# Side-chain replacements in a nanobody against a Daphnia RNase H domain protein

The target was an RNase H type-1 domain-containing protein from Daphnia.

Target sequence: MYNQMHPDFTVDRNGYVIVYIDGACPGNGIQGARGGIGVWFGNNHPLNVSEPLRRHEFIHTNPTNQVAEIKAAIRACELLRNYGVERVVIFTDSQYLIDSITDWIFTWQSNGWRTYQGQPVVHKALYEELLFWTRDFDCVEWSHVPSHYNKADSLAKIGAESY

Starting nanobody, numbered sequentially rather than by an antibody scheme: QVQLVESGGGLVQPGGSLRLSCAASGFTFSDHFMSWVRQAPGEGFEWVSSIFADGSIYDGDSAKGRFTTSRDDAKNTLYLQMSNLQPEDTGVYYCATLVPIGRGRLKWSWGQGTQVTVSS

The predicted pose of the binder on its target:
């Protein structure tokens, strides 16, 4: 049964739905720091997200930009799953997230989730959750955008300040 | 070249059991999470479960309490043990994994599927 209207997504030439994600963590790594996420599908798009990260979302870890960035990606995938989207390009200003999810994660899964220096990879569970949420797509592209061109930036910052 | 070959499907009565296997080659199986996905006649795809390289399992609603996903990295094989099968479980069952295809793209690679038929 088809009972949802497909929202007006911006789609690139190859049929990829375009989404921008960003995380913000004012006071990054300092006790009491706050986090926020932004997800941007278009100007005034009904699925745009500006939300705070809740304290339980980084229990046992310091709030960092990495947590916020991974959570923003997860939220984007969650939102798109209900609309039959098969191809998505996710724009982020985090080269670390891109390298992690497109390359390093395959080594980590085989070596017990350790960096090349032998330290445990931080945020294993979040990376596993992100991979899980990509299951509904035929293809996910991860693409870098400079931070001052990241359309999700203000949404993430507003989200971090929304308590 | 990633190759995934499902087997173990067949005809079974309601309440019965089947064990599906997926033989994998062309990649380092122990590095990849694996998923089971199914498609009922005339329907879209439904995710059944995923199992990660460290053994963590994420089950879809249809799998909870009835299906058990496992992997044997020494044999490069993914398994789905299905119990208490019902007619609504009829469909083609696929194994799948996520493969880098360059330029920051990840694509699901699928097997050809194995037919499961539960007839009353």
């Amino acid at each position: 049964m088809y009972n949802q209207m497909h929202p007006d997504f911006t789609v690139d030439r190859n049929g990829y739905v375009i989404v921008y994600i960003d995380g913000a963590c004012p006071g990054n790594g300092i006790q009491g720091a706050r986090g926020g996420i932004g997800v941007w599908f278009g100007n005034n798009h009904p699925l745009n997200v500006s939300e705070p990260l809740r304290r339980h979302e980084f229990i046992h870890t310091n709030p960092t930009n990495q947590v916020a960035e991974i959570k923003a990606a997860i939220r984007a995938c969650e939102l798109l799953r209900n609309y039959g989207v098969e191809r998505v390009v996710i724009f982020t200003d985090s080269q670390y997230l891109i390298d992690s999810i497109t390359d390093w994660i395959f080594t980590w899964q085989s070596n017990g989730w350790r960096t090349y220096q032998g330290q445990p990879v931080v945020h294993k569970a979040l990376y596993e959750e992100l991979l899980f949420w990509t299951r509904d797509f035929d293809c996910v592209e991860w693409s870098h955008v400079p931070s001052h061109y990241n359309k999700a930036d203000s949404l993430a910052k507003i989200g971090a300040e929304s308590y | 070249q990633v190759q995934l070959v499902e087997s173990g499907g067949g005809l079974v009565q309601p309440g019965g059991s089947l064990r599906l296997s997926c033989a994998a080659s062309g990649f380092t199986f122990s590095d990849h999470f694996m998923s089971w996905v199914r498609q009922a006649p005339g329907e879209g795809f439904e995710w059944v479960s995923s199992i990660f390289a460290d053994g963590s399992i994420y089950d879809g609603d249809s799998a909870k309490g009835r299906f058990t996903t496992s992997r044997d990295d020494a044999k490069n094989t993914l398994y789905l043990q299905m119990s208490n099968l019902q007619p609504e479980d009829t469909g083609v069952y696929y194994c799948a994994t996520l493969v880098p295809i360059g330029r920051g793209r990840l694509k699901w690679s699928w097997g050809q599927g194995t037919q499961v038929t539960v007839s009353s």

All structures and binding effects described here were computed, and none was measured.

## L106N and K107D

In the binder's CDR3, Leu106 rested on target Phe106 and paired backbones with target Val140, while Lys107 formed a salt bridge with target Asp138. In this variant, predicted recognition of the target was poorer than in the starting design, which remained the reference. No reliable pose emerged, but losing a hydrophobic side chain and putting an acid beside Asp138 were both plausible costs.

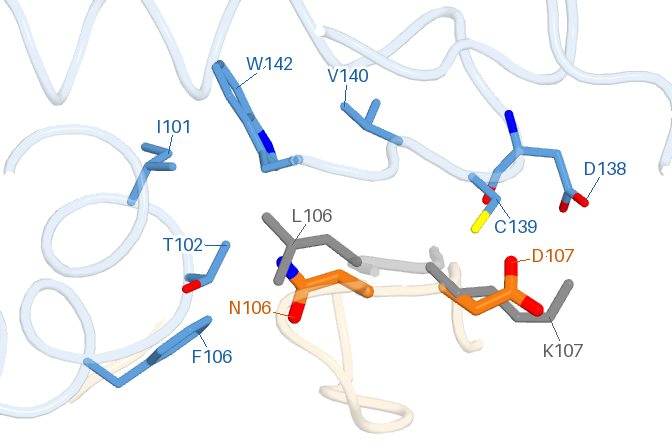
L106N and K107D overlaid on the earlier pose near target Phe106, Asp138 and Val140, with old side chains gray, new ones orange and target residues blue. Each close-up shows one of several predicted models, with close polar atoms joined by dashes; a bond that most other predictions lack is treated as absent in the text.

## D54H and W108F

Binder Asp54, in CDR2, paired with target Lys124 but lay near the like-charged Glu128. Binder Trp108, in CDR3, packed against target Thr134 and Arg135 and hydrogen-bonded to the backbone of Thr134, Phe137 and Asp138. If tested, this design should come out behind the reference. Its placement was uncertain; phenylalanine lacks the indole NH, which may have mattered.

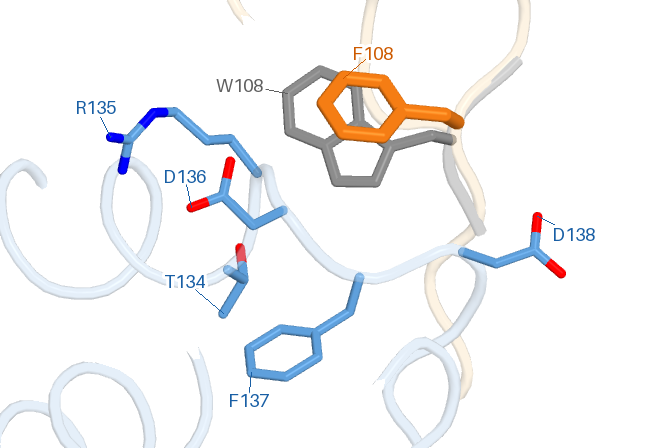
W108F beside target Thr134, Arg135 and Phe137.

## D31R and D54S

Binder Asp31, in CDR1, hydrogen-bonded to target Ser110, and binder Asp54 sat by target Lys124 and Glu128. The prediction was for a better binder, and this became the reference. Arg31 lay against target Phe106, its backbone bonding to Gln109, while Ser54 gave up the salt bridge and hydrogen-bonded to Glu128. Turning a repulsion into a hydrogen bond probably helped, though either replacement could have carried the gain.

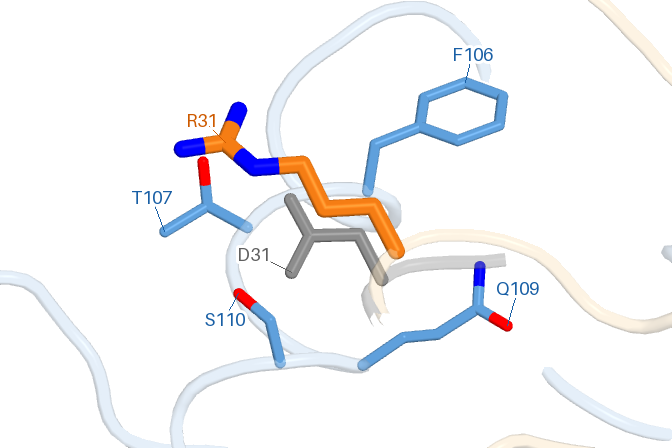
D31R beside target Phe106, Gln109 and Ser110.

## Y58H and R105K

Binder Tyr58, in CDR2, leaned on target Phe132. Binder Arg105, in CDR3, lay along target Cys139 and Glu141, forming a salt bridge with the latter. With these replacements, the modelled binder held the target less firmly. His58 still touched Phe132, but Lys105 kept only its packing on Glu141, suggesting that a positive charge alone could not stand in for arginine.

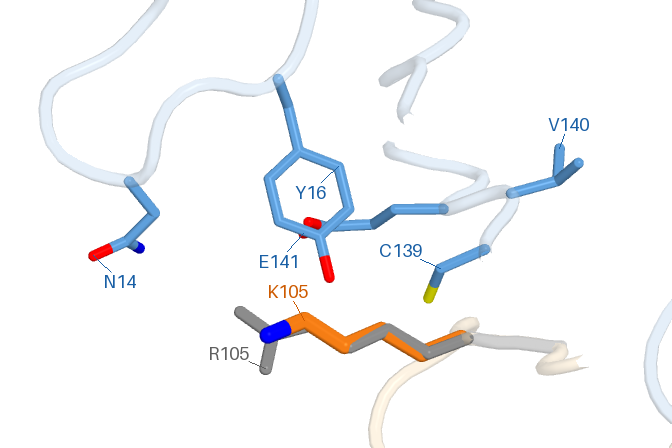
R105K beside target Cys139 and Glu141.

## S30M and S56T

Binder Ser30, in CDR1, only grazed target Gln109 and Ser110, while Ser56, in CDR2, hydrogen-bonded to target Glu128. The variant was expected to bind more tightly than the reference, and both replacements were kept. Met30 reached onto Ser110, Thr56 preserved the hydrogen bond, and binder Arg105 gained contact with target Tyr16. The extra packing was the likely benefit.

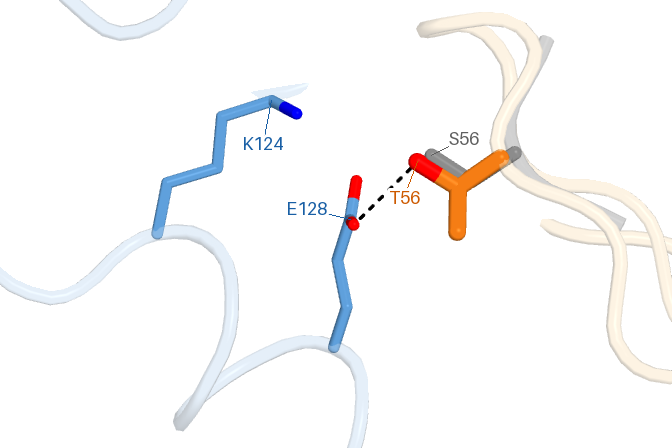
S56T beside target Lys124 and Glu128.

## R31N and T56G

Binder Arg31 contacted target Phe106 and Gln109, and binder Thr56 bonded to target Glu128. Computed recognition was far poorer than in the reference. Asn31 touched target Ser110 instead, Gly56 made no lasting contact, and binder Arg105 lost its salt bridge. Removing the hydroxyl, and perhaps loosening CDR2 with glycine, may have compounded the loss at Phe106.

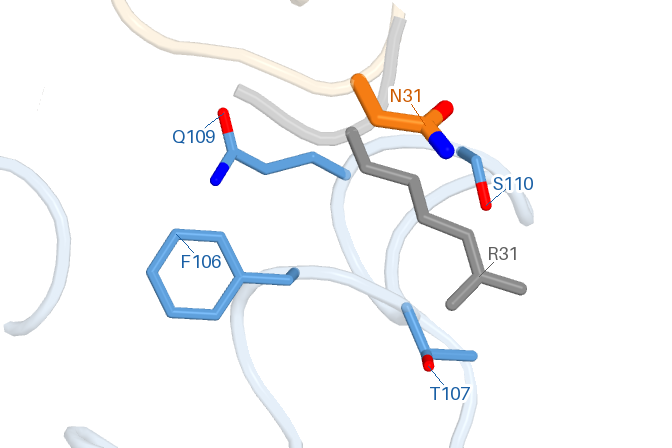
R31N beside target Phe106, Gln109 and Ser110.

## R31F and F33M

In CDR1, Arg31 lay on target Phe106 and Phe33 on target Leu131, and both backbones bonded to target Gln109. In a test, this design should fall far behind the reference. Met33 still met Leu131, but Phe31 settled on target Ser110 and both bonds to Gln109 disappeared. Binder Met30 and Thr56 also lost contacts, suggesting that the loops sat differently.

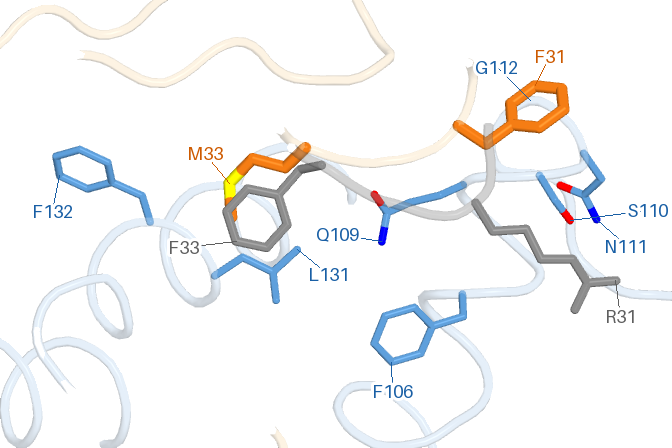
R31F and F33M near target Phe106, Gln109, Ser110 and Leu131.

## A53S and P100N

Binder Ala53, in CDR2, touched target Gln109, and Pro100, in CDR3, touched target Phe106. This was predicted to be a better binder and became the reference. Ser53 hydrogen-bonded to the backbone of Gln109, and Asn100 to that of target Thr102. Binder Lys107 also picked up target Cys139, and Trp108 moved a backbone bond from target Thr134 to Arg135. Small polar side chains apparently suited the accessible backbone of this helical stretch.

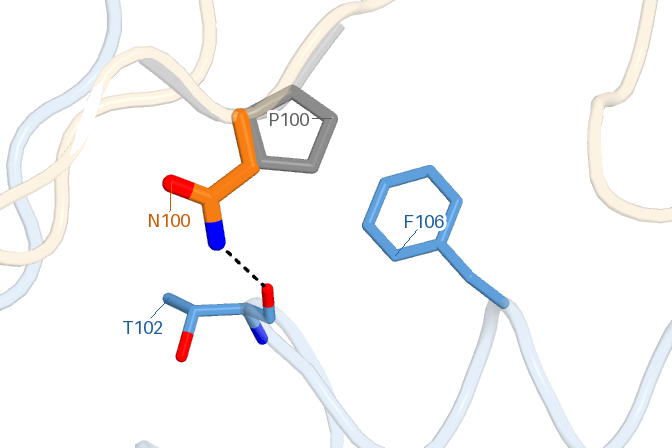
P100N beside target Thr102 and Phe106.

## F33Q and T56M

Binder Phe33 covered target Leu131 and bonded to Gln109, while binder Thr56 both packed against and bonded to target Glu128. With this pair, the binder was predicted to hold the target far less firmly. It could not be placed with confidence. A polar amide facing leucine and a thioether facing a carboxylate were both probable mismatches.

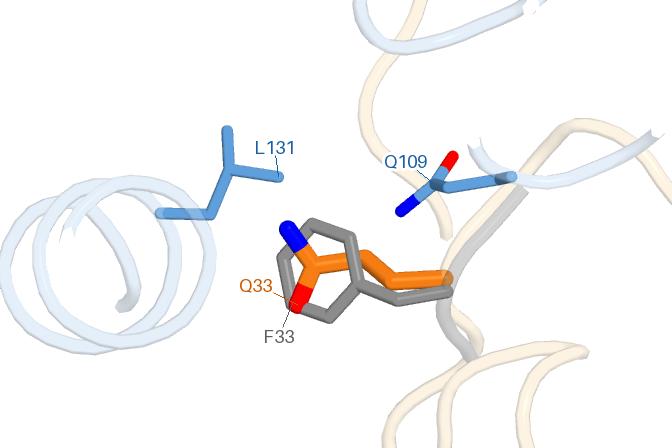
F33Q beside target Gln109 and Leu131.

## F33I and R103H

Binder Phe33, on target Leu131, was replaced along with CDR3 Arg103, which only brushed target Glu141. The variant was expected to bind more tightly than the reference and took its place. Ile33 kept both the Leu131 contact and the backbone bond to target Gln109, and His103 stayed marginal. Farther off, binder Leu106 gained target Ile101, and binder Trp108 traded several contacts for packing and a backbone bond at target Thr134. The local contacts did not explain the gain; a small reseating of CDR3 might.

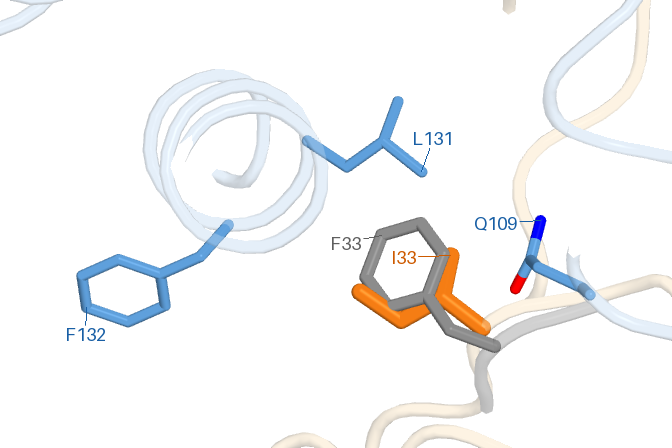
F33I beside target Gln109, Leu131 and Phe132.

## S53Q and G104V

Binder Ser53 bonded to the backbone of target Gln109, and CDR3 Gly104 paired backbones with target Trp142. Predicted recognition was much poorer than in the reference. Val104 kept the pairing and added packing on Trp142, but Gln53 hardly reached Gln109, and binder Thr56, Arg105 and Leu106 each lost some packing. Glutamine was probably too long to reproduce serine's bond.

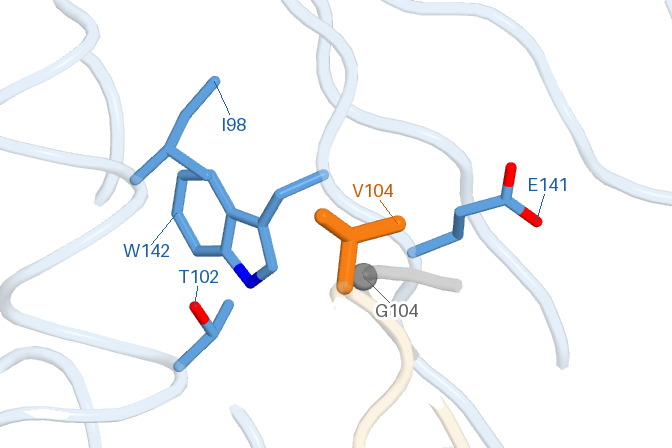
G104V beside target Glu141 and Trp142.

## S53Q and N100L

Binder Ser53 and Asn100 bonded to the target backbone at Gln109 and Thr102, respectively. If tested, this design should trail the reference by a wide margin. Neither new side chain made more than a glancing contact, and binder Ile33 lost its bond to Gln109. The missing hydrogen bonds were the simplest explanation.

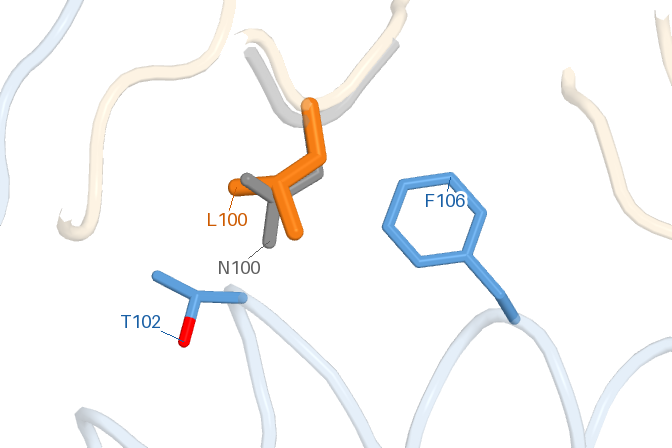
N100L beside target Thr102 and Phe106.

## R31D and I33F

Binder Arg31, on target Phe106, and Ile33, on target Leu131, were returned to their starting identities. The prediction was for a worse binder. Both positions kept their contacts, and Asp31 even added a bond to target Ser110. However, binder Leu106 left target Ile101 and Trp108 left target Thr134. This undid the shift seen when Ile33 arrived, hinting that position 33 influenced how CDR3 sat.

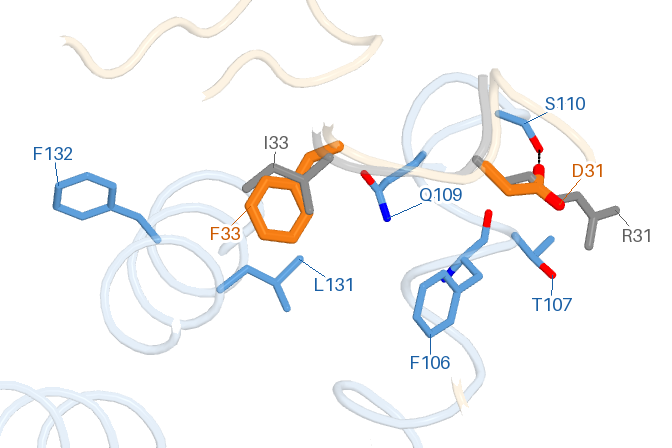
R31D and I33F near target Phe106, Ser110 and Leu131.

## L106A and K107R

Binder Leu106 lay against target Ile101 and Phe106, while Lys107 engaged target Asp138 and Cys139. With these replacements, the computed hold on the target was far weaker. There was no dependable pose to inspect. Since arginine preserved the charge, I suspected the loss of leucine's bulk, though the two effects were not separated.

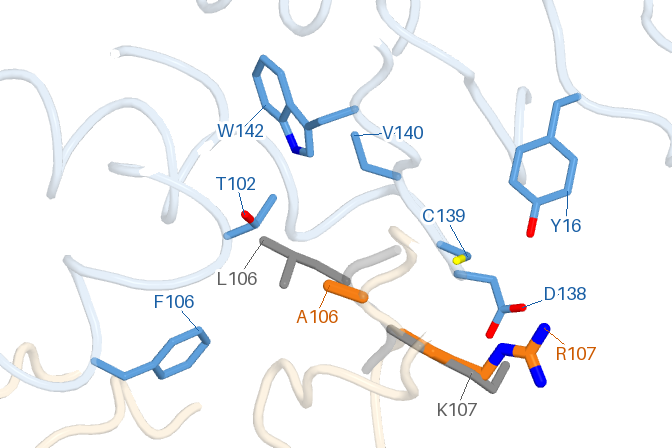
L106A and K107R overlaid on the earlier pose near target Phe106, Asp138 and Val140.

## Y58L and W108F

Binder Tyr58 rested on target Phe132, and Trp108 contacted target Thr134, Arg135 and Asp138. The variant was expected to bind much less tightly than the reference. As in the earlier design containing W108F, no convincing complex emerged. That cast suspicion on losing the indole, although removing the ring at 58 could also have contributed.

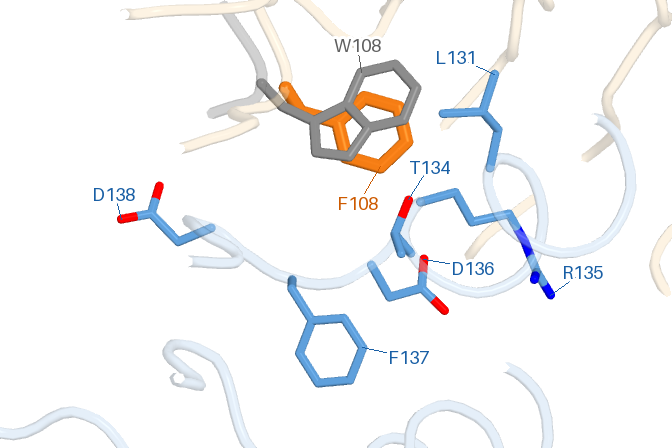
W108F beside target Thr134, Arg135 and Asp138.

## R31K and Y58S

Binder Arg31 and Tyr58 lay against target Phe106 and Phe132, respectively. Modelled recognition was far poorer than in the reference. Lys31 retained arginine's contacts and added target Ser110. Ser58 still touched Phe132, but binder Thr56 lost its bond to target Glu128, and binder Lys107 and Trp108 lost packing. Serine probably covered Phe132 too sparsely to replace a ring.

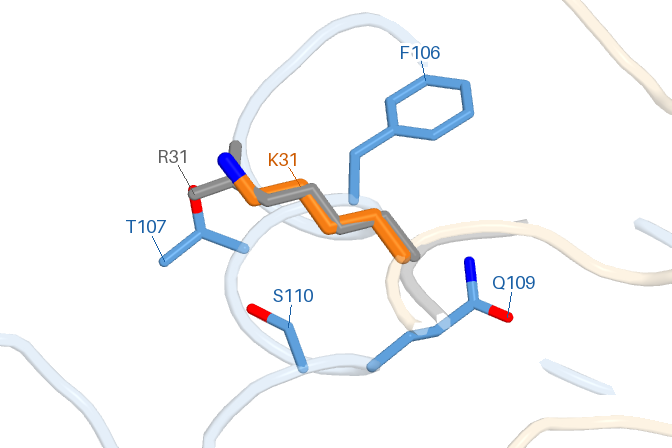
R31K beside target Phe106, Gln109 and Ser110.

## F52K and Y58N

In CDR2, Phe52 packed against target Glu128 and Leu131, and Tyr58 against target Phe132. This was predicted to be a much worse binder. Its pose was unresolved, but two polar side chains were presumably poor partners for the helix's hydrophobic face, even with Glu128 available to the lysine.

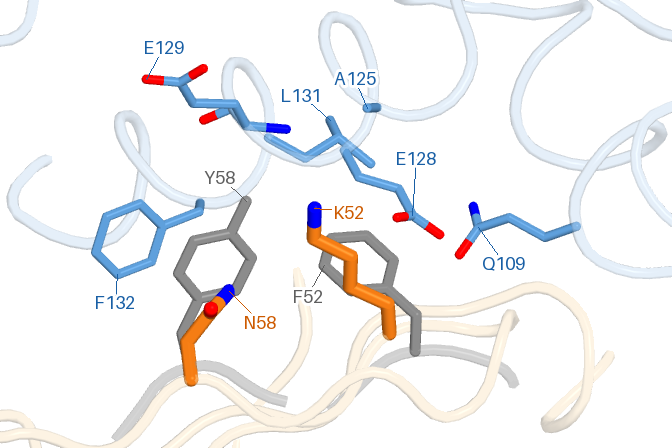
F52K and Y58N overlaid on the earlier pose near target Glu128, Leu131 and Phe132.

## R31Q and G104V

Binder Arg31 contacted target Phe106 and Gln109, and Gly104 paired with target Trp142. With these replacements, the modelled binder held the target about as firmly, and the reference stayed. Gln31 kept arginine's contacts and bonded to target Ser110, and Val104 added packing on Trp142, perhaps offsetting packing lost by binder Arg105 and Leu106. Position 31 thus seemed not to require a charge, and S53Q looked the likelier cause of the earlier loss alongside G104V.

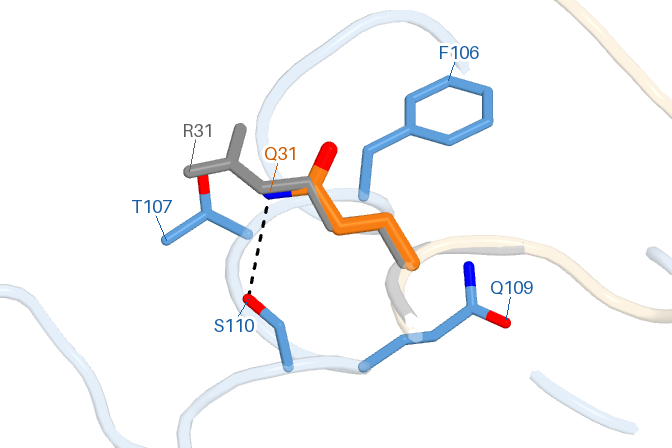
R31Q beside target Phe106, Gln109 and Ser110.

## The resulting design and what the target favors

The best design carried S30M, D31R, F33I, A53S, D54S, S56T, P100N and R103H, and was predicted to bind far better than the start, with a confidently modelled interface.

Final sequence: QVQLVESGGGLVQPGGSLRLSCAASGFTFMRHIMSWVRQAPGEGFEWVSSIFSSGTIYDGDSAKGRFTTSRDDAKNTLYLQMSNLQPEDTGVYYCATLVNIGHGRLKWSWGQGTQVTVSS

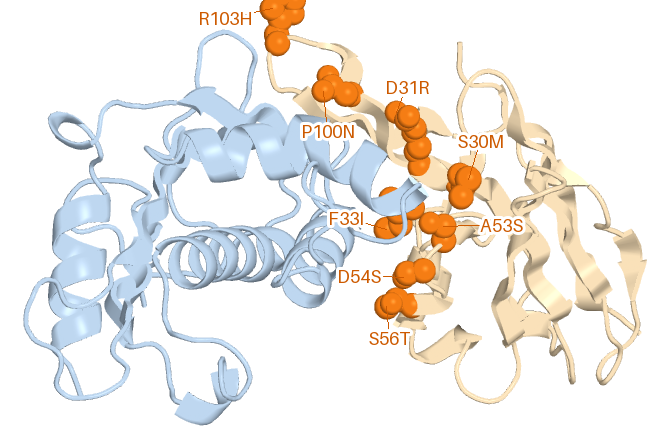
The final complex, with the target pale blue, the binder pale orange and side chains that differ from the start as orange spheres.

The predictions favored a CDR3 that paired its backbone with target Asp138, Val140 and Trp142. Along it, binder Leu106 and Trp108 supplied hydrophobic bulk, while Arg105 and Lys107 met target Glu141 and Asp138. Over target Leu131 and Phe132, they favored binder Ile33 and the aromatic Phe52 and Tyr58, accompanied by framework Trp47, which was never varied.

Around these patches, the preferred binder residues were small hydrogen-bond donors: Ser53 and Asn100 toward the target backbone, and Ser54 and Thr56 toward target Glu128. In CDR1, they were Met30 and a long polar residue at 31 able to reach target Phe106.

Designs fared worse in the predictions when they shrank the binder's hydrophobic anchors or made them polar, lengthened residue 53, removed the hydroxyl at 56 or gave up a CDR3 salt bridge. Because replacements always came in pairs, each single-position preference remains an inference.